The target is the thioredoxin domain of SUPPRESSOR OF QUENCHING 1, a chloroplast protein from Arabidopsis thaliana. The binder is a 70-residue minibinder, built largely from helices. Every structure and every outcome described here was computed by a model that scores interfaces; nothing was measured, and whether any of these proteins really binds is unknown.

Target sequence: ALVGAKSPSFTQNQGEGRVQQFVDYIADLESKQTATTVPEFPSKLDWLNTAPLQFRRDLKGKVVILDFWTYCCINCMHVLPDLEFLEKKYKDMPFTVVGVHSAKFDNEKDLDAIRNAVLRYDISHPVVNDGDMYMWRELGINSWPTFAVVSPNGKVIAQIAGEGHRKDLDDVVAAALT

Starting design: DEDFLDYILGQRLDSAQDQQMFLMQQLFSHPEYFRRMSPRDYQRFLAEARRQFRDYPDDLEFKIEQLRAQ

Backbone model:
């Protein structure tokens, strides 16, 4: 059994008007400076499917889903269709998924192994090898998969663990893009 | 090698997810071993894998068969 957790800042209400509730929450959170500013990617990490990215340079003004995953995690593979759905839905919007590969076992840090998995699962979005688990620790991640949603202003607005959260991610992204 | 299979099947980790990830890591790290596994060893491995992946039985069995077919 896997734990899917909603952001502690949001209600469990899945009904009508939920996106507007997230819009209001994000605006309040950013006006009060209470959201965590996303840590910058360390400069020497390896990237797949892209040249190295920086929040302050390349991702500024975009809504970003950070997908904390490892290639030996079946639950992480089960969420790939959800990410593909979002990538297609928001393809013309300032939105990006970045896979943050966060190894459980030391041999999962190997870039060639990660590259083979990216090819195996047909992952087309950017992937960064967080081999030292820096992003993982700075954002308090503790399970696979976990999604961190980053606003266009670089603020972490939601963290959602586990599979089964396509609607939650879609609503938060829609709100952040508004 | 039965000694290696005994090692894999004997590992007990803190959580079900850790056990599942360990098995997947072994499958990807030692493709030749699993590709050439005898029918007897395959059934031993599969029995334990089914216990560890009881929530995902079709996903695991399909992936193991893909690895063995390569």
């Amino acid at each position: 059994a896997l734990v899917g957790a909603k952001s502690p800042s949001f209600t469990q209400n899945q009904g009508e008007g939920r996106v507007q509730q997230f819009v209001d929450y994000i605006a309040d959170l950013e006006s009060k400076q209470t959201a965590t500013t996303v840590p910058e990617f360390p400069s020497k990490l390896d990237w797949l499917n892209t040249a190295p990215l920086q929040f302050r340079r390349d991702l500024k003004g975009k809504v970003v889903i950070l997908d904390f995953w490892t290639y030996c995690c079946i639950n992480c593979m089960h969420v790939l269709p959800d990410l593909e759905f979002l990538e297609k839905k928001y393809k013309d919007m300032p939105f990006t998924v970045v896979g943050v590969h966060s190894a459980k076992f030391d041999n999962e840090k190997d870039l060639d192994a990660i590259r083979n998995a990216v090819l195996r699962y047909d992952i087309s979005h950017p992937v960064v090898n967080d081999g030292d688990m820096y992003m993982w620790r700075e954002l308090g991640i503790n399970s696979w998969p976990t999604f961190a949603v980053v606003s266009p202003n670089g603020k972490v607005i939601a963290q959602i663990a586990g599979e089964g959260h396509r609607k939650d991610l879609d609503d938060v992204v829609a709100a952040a893009l508004t | 090698d039965e000694d290696f299979l005994d090692y894999i099947l004997g590992q007990r980790l803190d959580s079900a997810q850790d056990q599942q990830m360990f098995l997947m890591q072994q499958l990807f790290s030692h493709p030749e071993y699993f590709r050439r596994m005898s029918p007897r060893d395959y059934q031993r491995f599969l029995a334990e894998a089914r216990r560890q992946f009881r929530d995902y039985p079709d996903d695991l069995e399909f992936k193991i068969e893909q690895l063995r077919a390569q």

The starting design had no trustworthy placement on the target. The model returned a complex, but not one whose contacts could be relied on, so it was unclear which binder residues met the surface. It served as the first parent sequence. In each round one or two substitutions were made in the current parent sequence, and a variant replaced it only if its predicted binding was stronger.

Round 1 combined F22M and Y56L. F22 lay in the binder's helix 2 and Y56 in a loop ahead of helix 5, and neither had a dependable contact to lose. Both substitutions exchanged an aromatic ring for a flexible, nonpolar side chain. Computed binding went down, and the parent sequence was kept. The variant had no reliable placement either, so the contacts do not explain the drop, and the two changes cannot be told apart.

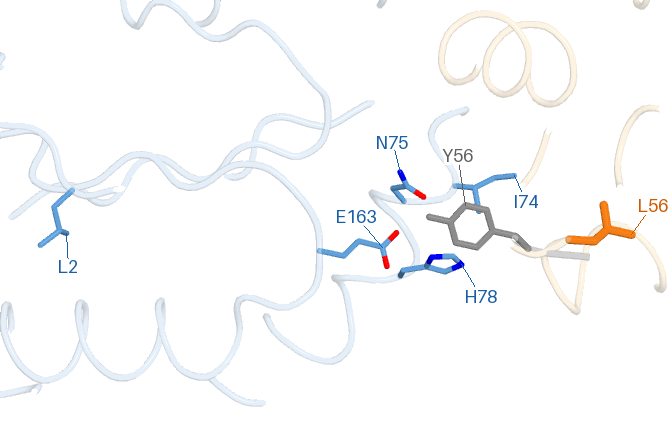
Y56L, with the old side chain in gray, the new one in orange and target residues, including I74, N75, H78 and E163, in blue. The close-ups each come from a single predicted structure, whose polar contacts are dashed; some don't hold up in repeat predictions, and the text doesn't count them.

Round 2 changed two neighbors in helix 2, M24W and Q25I. The first put a bulky aromatic in place of a slim, flexible methionine; the second replaced a polar amide with a branched, nonpolar side chain. What M24 and Q25 touched at this stage was not known with any confidence. The pair came out behind in the prediction, and the parent sequence stayed as it was. With no trusted pose before or after, the cause remained open, as did each residue's share in it.

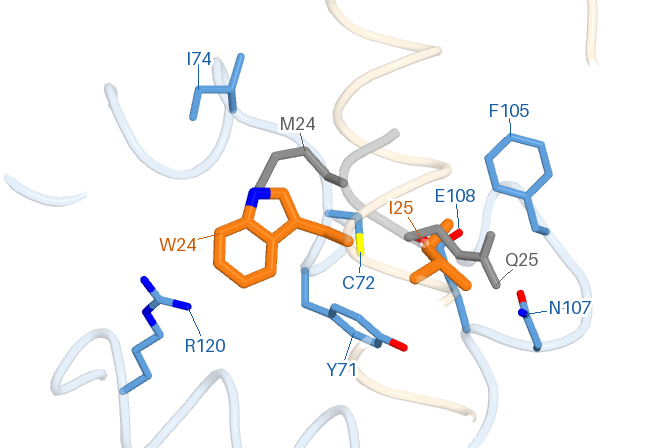
M24W and Q25I, drawn with target residues Y71, C72, I74, F105, N107, E108 and R120.

Round 3 tested P39S, at helix 4 of the binder. Proline is rigid and cannot donate a backbone hydrogen bond, whereas serine is small, polar and less restrictive. No reliable contact was known for P39. Predicted binding was essentially unchanged, and the parent sequence was retained. The likely reading is that this position lay away from the interface, though without a firm pose that is only an inference.

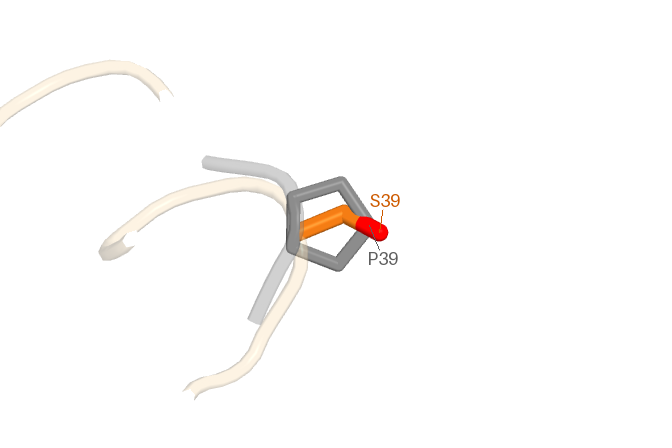
P39S, with no target residue close enough to be drawn.

Round 4 paired D58N with K63L, both in helix 5. One substitution removed a negative charge and the other a positive charge, so the binder's net charge hardly moved. Neither old residue had a contact that could be trusted. The double variant was expected to enhance affinity, and it became the new parent sequence. N58 now made slight contact with the target's H78, while L63 had no lasting contact. That is too little to explain the gain, which belongs to the pair, since neither substitution was tried alone.

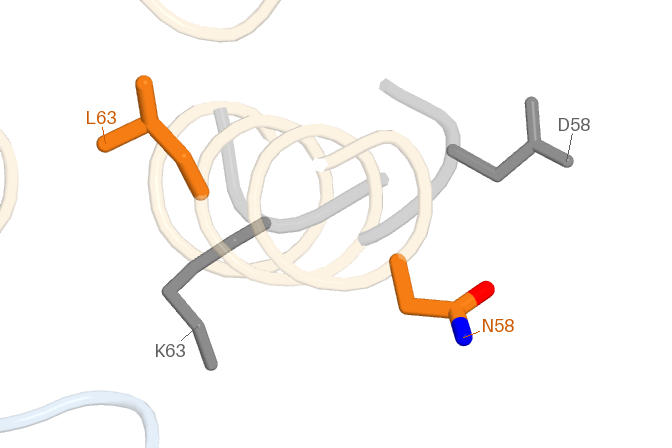
D58N and K63L, with the old binder laid onto the new pose and no target residue close enough to be drawn.

Round 5 tried Q66I, further along helix 5. In the new parent sequence, Q66 hydrogen-bonded to the target's R120 through both its backbone and its side chain. Isoleucine is nonpolar and has no side-chain group for such a bond. Predicted binding was much weaker, so Q66 stayed. The variant had no dependable pose, which means its new contacts are unknown; losing the side chain's polar link to R120 probably contributed.

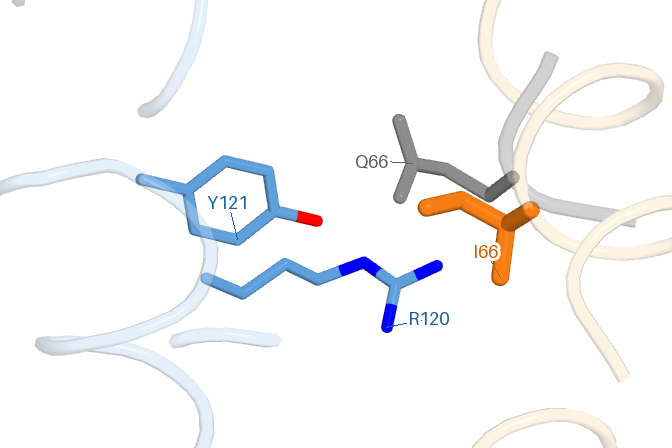
Q66I, drawn with target residues R120 and Y121.

Round 6 made the substitution Q70R at the binder's last residue, in a loop. Q70 only grazed the target's R120, and the new side chain brought a positive charge to that neighborhood. The variant came out behind in the prediction, and the parent sequence was not changed. No reliable placement was found for R70, but repulsion between two arginines is a plausible reason.

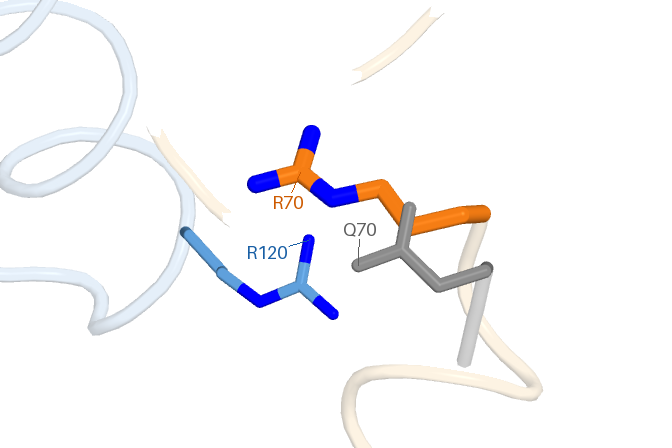
Q70R, drawn with target residue R120.

Round 7 turned to M21Q in helix 2. M21 packed against the target's C72, C73, K104, F105 and W144, a largely nonpolar patch with a lysine beside it. Glutamine is similar in length to methionine but carries a polar amide. The substitution was expected to reduce affinity severely, and M21 was kept. The model could no longer place the binder with confidence. The amide was probably a poor replacement for methionine's nonpolar contact with the two aromatic rings.

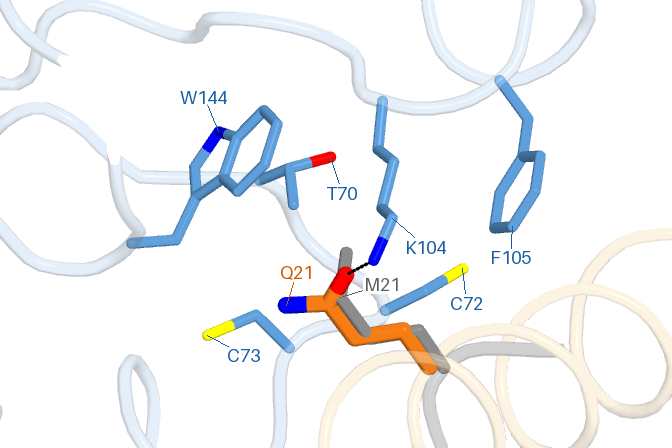
M21Q, drawn with target residues T70, C72, C73, K104, F105 and W144.

Round 8 tested A16H, earlier in helix 2. A16 had no lasting contact with the target, and histidine is both larger and more polar. Computed binding went up by a wide margin, and A16H was carried into the parent sequence. H16 itself still made no steady contact. The visible change was at Q20, one turn along the helix, which now packed on the target's I74 and hydrogen-bonded to that residue's backbone and to N75. Q25 meanwhile lost its packing on N107. The gain may have come through Q20, but the contacts do not show how H16 brought it about.

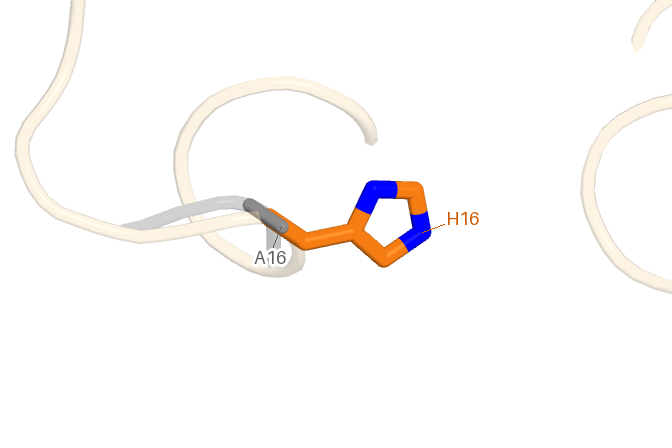
A16H, with no target residue close enough to be drawn.

Round 9 put a hydroxyl on an aromatic ring with F62Y, in helix 5. F62 packed on the target's I74, M77 and Y121. Predicted binding was weaker, and phenylalanine was retained. This was not for want of contacts: Y62 kept all three neighbors and added a hydrogen bond to Y121, while Q25 regained its packing on N107. One possible reason is the cost of placing a polar hydroxyl in a mainly nonpolar contact, a cost that the extra hydrogen bond did not repay.

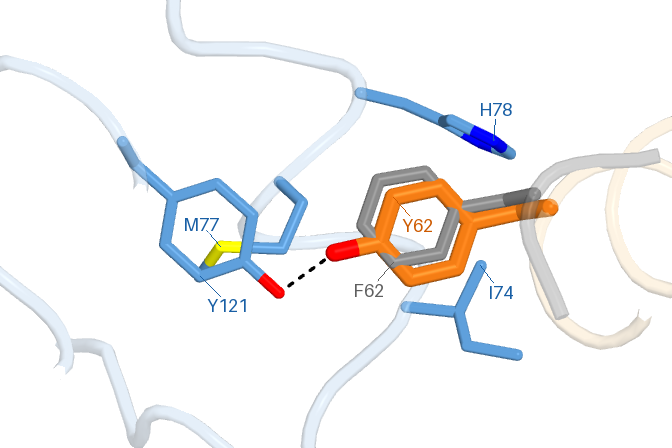
F62Y, drawn with target residues I74, M77, H78 and Y121.

Round 10 combined Q20S in helix 2 with L63Y in helix 5. Q20 packed on the target's I74 and hydrogen-bonded to its backbone and to N75, whereas L63 made only slight contact with I74. Serine is much shorter than glutamine, and tyrosine is larger and more polar than leucine. The pair fell far behind in the prediction, leaving the parent sequence in place. Neither new residue had a trustworthy position. Serine may have been too short to replace Q20's contacts, but the pairing leaves L63Y's part unresolved.

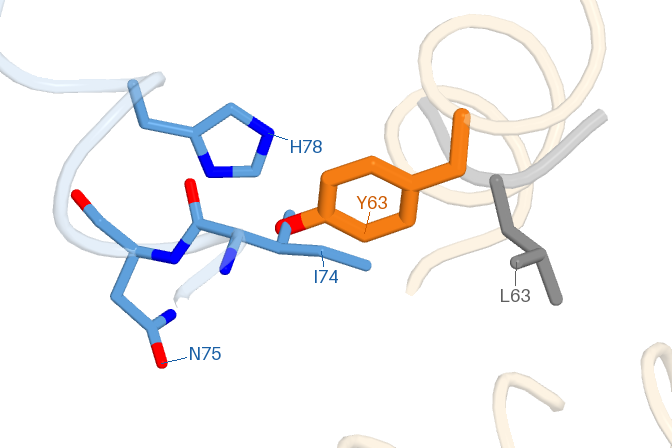
L63Y, with the variant laid onto the earlier design's pose and target residues I74, N75 and H78 drawn.

Round 11 returned to helix 2 with M21W. M21 was packed on the target's C73, K104, F105 and W144, and tryptophan offered a much larger nonpolar surface. Computed binding dropped sharply, and methionine stayed. No dependable pose was found for the variant. The rigid double ring was probably too big for the space that methionine had filled.

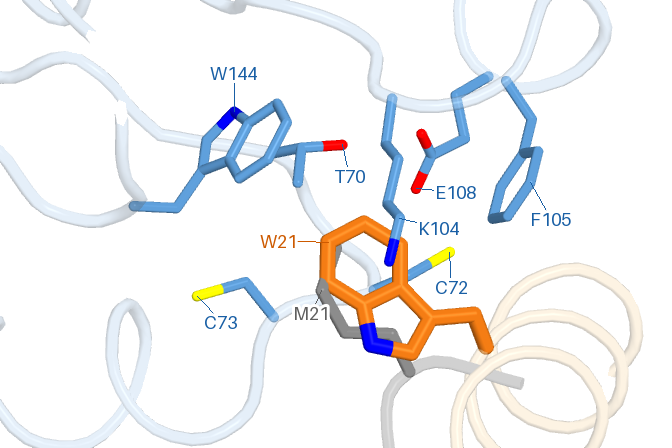
M21W, drawn with target residues T70, C72, C73, K104, F105, E108 and W144.

Round 12 joined M21V to F28Y, both in helix 2. M21 had the same four neighbors as before, and F28 packed on the target's Y71 and R120. Valine is shorter than methionine, and tyrosine adds a hydroxyl to phenylalanine's ring. Affinity was expected to be greatly reduced, and neither substitution was adopted. The model gave no reliable placement for either new residue, so this round alone could not say which of them did the harm.

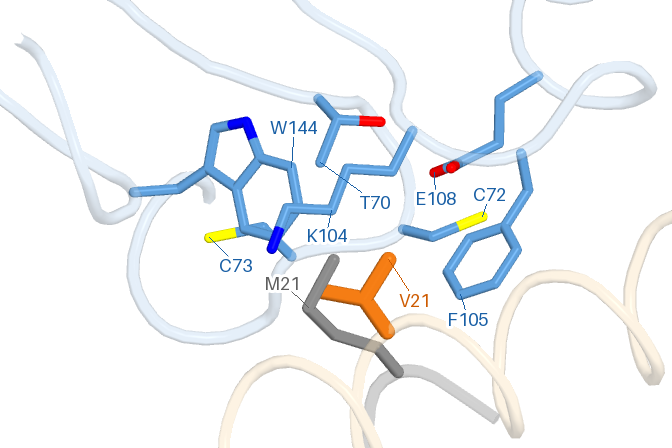
M21V from the pair with F28Y, drawn with target residues T70, C72, C73, K104, F105, E108 and W144.

Round 13 replaced the same phenylalanine with a flexible, unbranched side chain, F28M. F28 still packed on the target's Y71 and R120. In the prediction the variant was level with the parent sequence, which was therefore kept. M28 packed on the same two residues, and Q66 gained packing on Y121. Methionine is nonpolar and fairly large, which probably let it stand in for the ring.

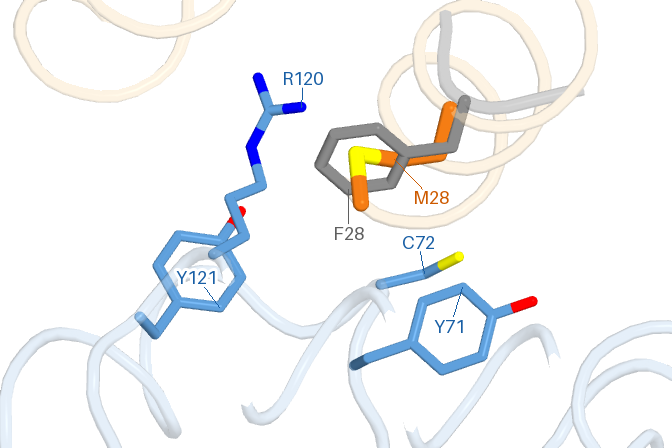
F28M, drawn with target residues Y71, C72, R120 and Y121.

Round 14 tested M21V alone. The parent sequence still had M21 against the target's C73, K104, F105 and W144. Predicted binding was again much weaker, and M21 remained. Valine at this position was thus enough to cause a large loss without F28Y, whose own effect is still unknown. No trusted pose was available, but valine's shorter side chain probably filled the patch less well.

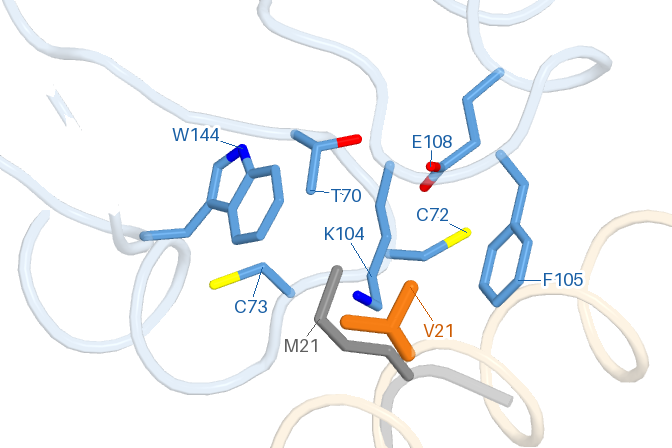
M21V alone, drawn with target residues T70, C72, C73, K104, F105, E108 and W144.

Round 15 tried Q20Y in helix 2. Q20 was the residue that packed on the target's I74 and hydrogen-bonded to I74's backbone and to N75. Tyrosine can also form hydrogen bonds, but its ring is bulkier and stiffer. The variant came out far behind in the prediction, so glutamine was kept. Y20 had no dependable placement; its size and rigidity probably prevented it from replacing glutamine's contacts.

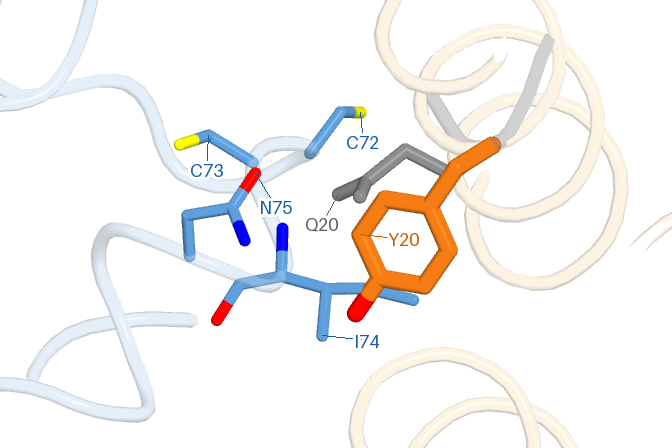
Q20Y, with the variant laid onto the earlier design's pose and target residues C72, C73, I74 and N75 drawn.

Round 16 examined D59L in helix 5. D59 packed on the target's I74 but also sat close to E163, another negative charge. Leucine would remove that repulsion and offer a nonpolar side chain to I74. Even so, computed binding went down steeply, and the aspartate stayed. The variant lacked a reliable pose, and the known contacts do not explain the result.

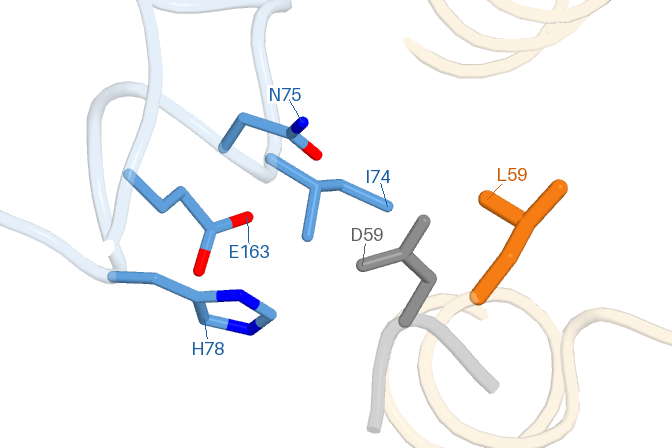
D59L, drawn with target residues I74, N75, H78 and E163.

Round 17 brought back Q66I, now in the parent sequence carrying A16H. Here Q66 no longer hydrogen-bonded to R120; it made only slight contact with the target's R120 and Y121. This time the substitution was expected to enhance affinity, and it was adopted. I66 touched the same two residues just as lightly. With no hydrogen bond left to lose, a nonpolar side chain beside Y121 may have been the better fit, though the contacts show little difference.

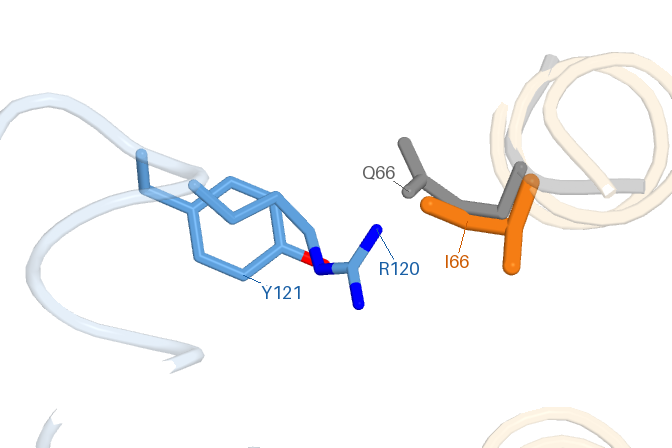
Q66I in the later parent sequence, drawn with target residues R120 and Y121.

The best design overall was this last parent sequence, which carried A16H, D58N, K63L and Q66I. Its predicted binding was far stronger than the starting design's, and its modelled interface was a confident one.

Final design: DEDFLDYILGQRLDSHQDQQMFLMQQLFSHPEYFRRMSPRDYQRFLAEARRQFRDYPNDLEFLIEILRAQ

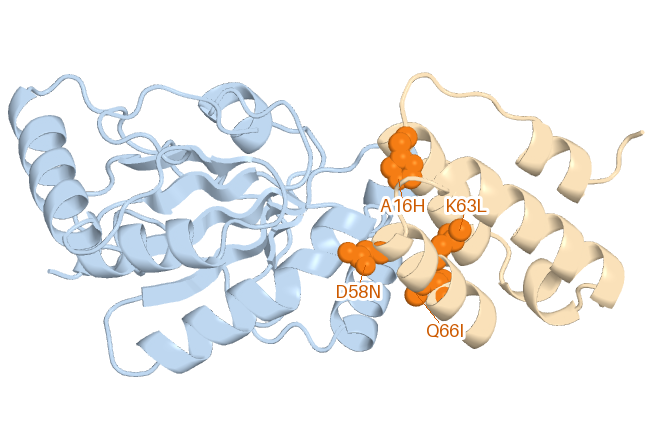
The whole final complex, with the target in pale blue, the binder in pale orange and the side chains that differ from the start shown as orange spheres.

In the final model, helix 2 carried most of the interface and helix 5 supported it. The predictions favored methionine at position 21, against the target's C73, K104, F105 and W144: polar glutamine, bulky tryptophan and short valine all brought large losses. Position 20 favored glutamine, which could both pack on I74 and hydrogen-bond around I74 and N75. Tyrosine failed there alone, and serine failed only as part of a pair.

Position 28 needed a sizeable nonpolar side chain against Y71 and R120, with phenylalanine and methionine about equal. Position 62 favored phenylalanine over tyrosine beside I74, M77 and Y121. Aspartate was worth keeping at 59 despite its closeness to E163, for reasons the model did not reveal.

Other contacts in the final model were never tested one at a time. D18 formed a salt bridge with K104, Q17 hydrogen-bonded to N75 and the backbone of W144, and Q25 and S29 both hydrogen-bonded to N107. M24 packed on C72 and I74. Keeping these is sensible, but their individual worth is unproven.

For this target, the predictions therefore favor a flexible, nonpolar side chain for the patch around F105 and W144, amides near I74 and N75, and a negative charge facing K104. They advise against adding positive charge near R120, and against changing the size or polarity of position 21. Position 66 adds a caution: the same isoleucine was predicted to hurt when glutamine held R120 and to help once that bond was gone, so a substitution is best judged again when its surroundings change.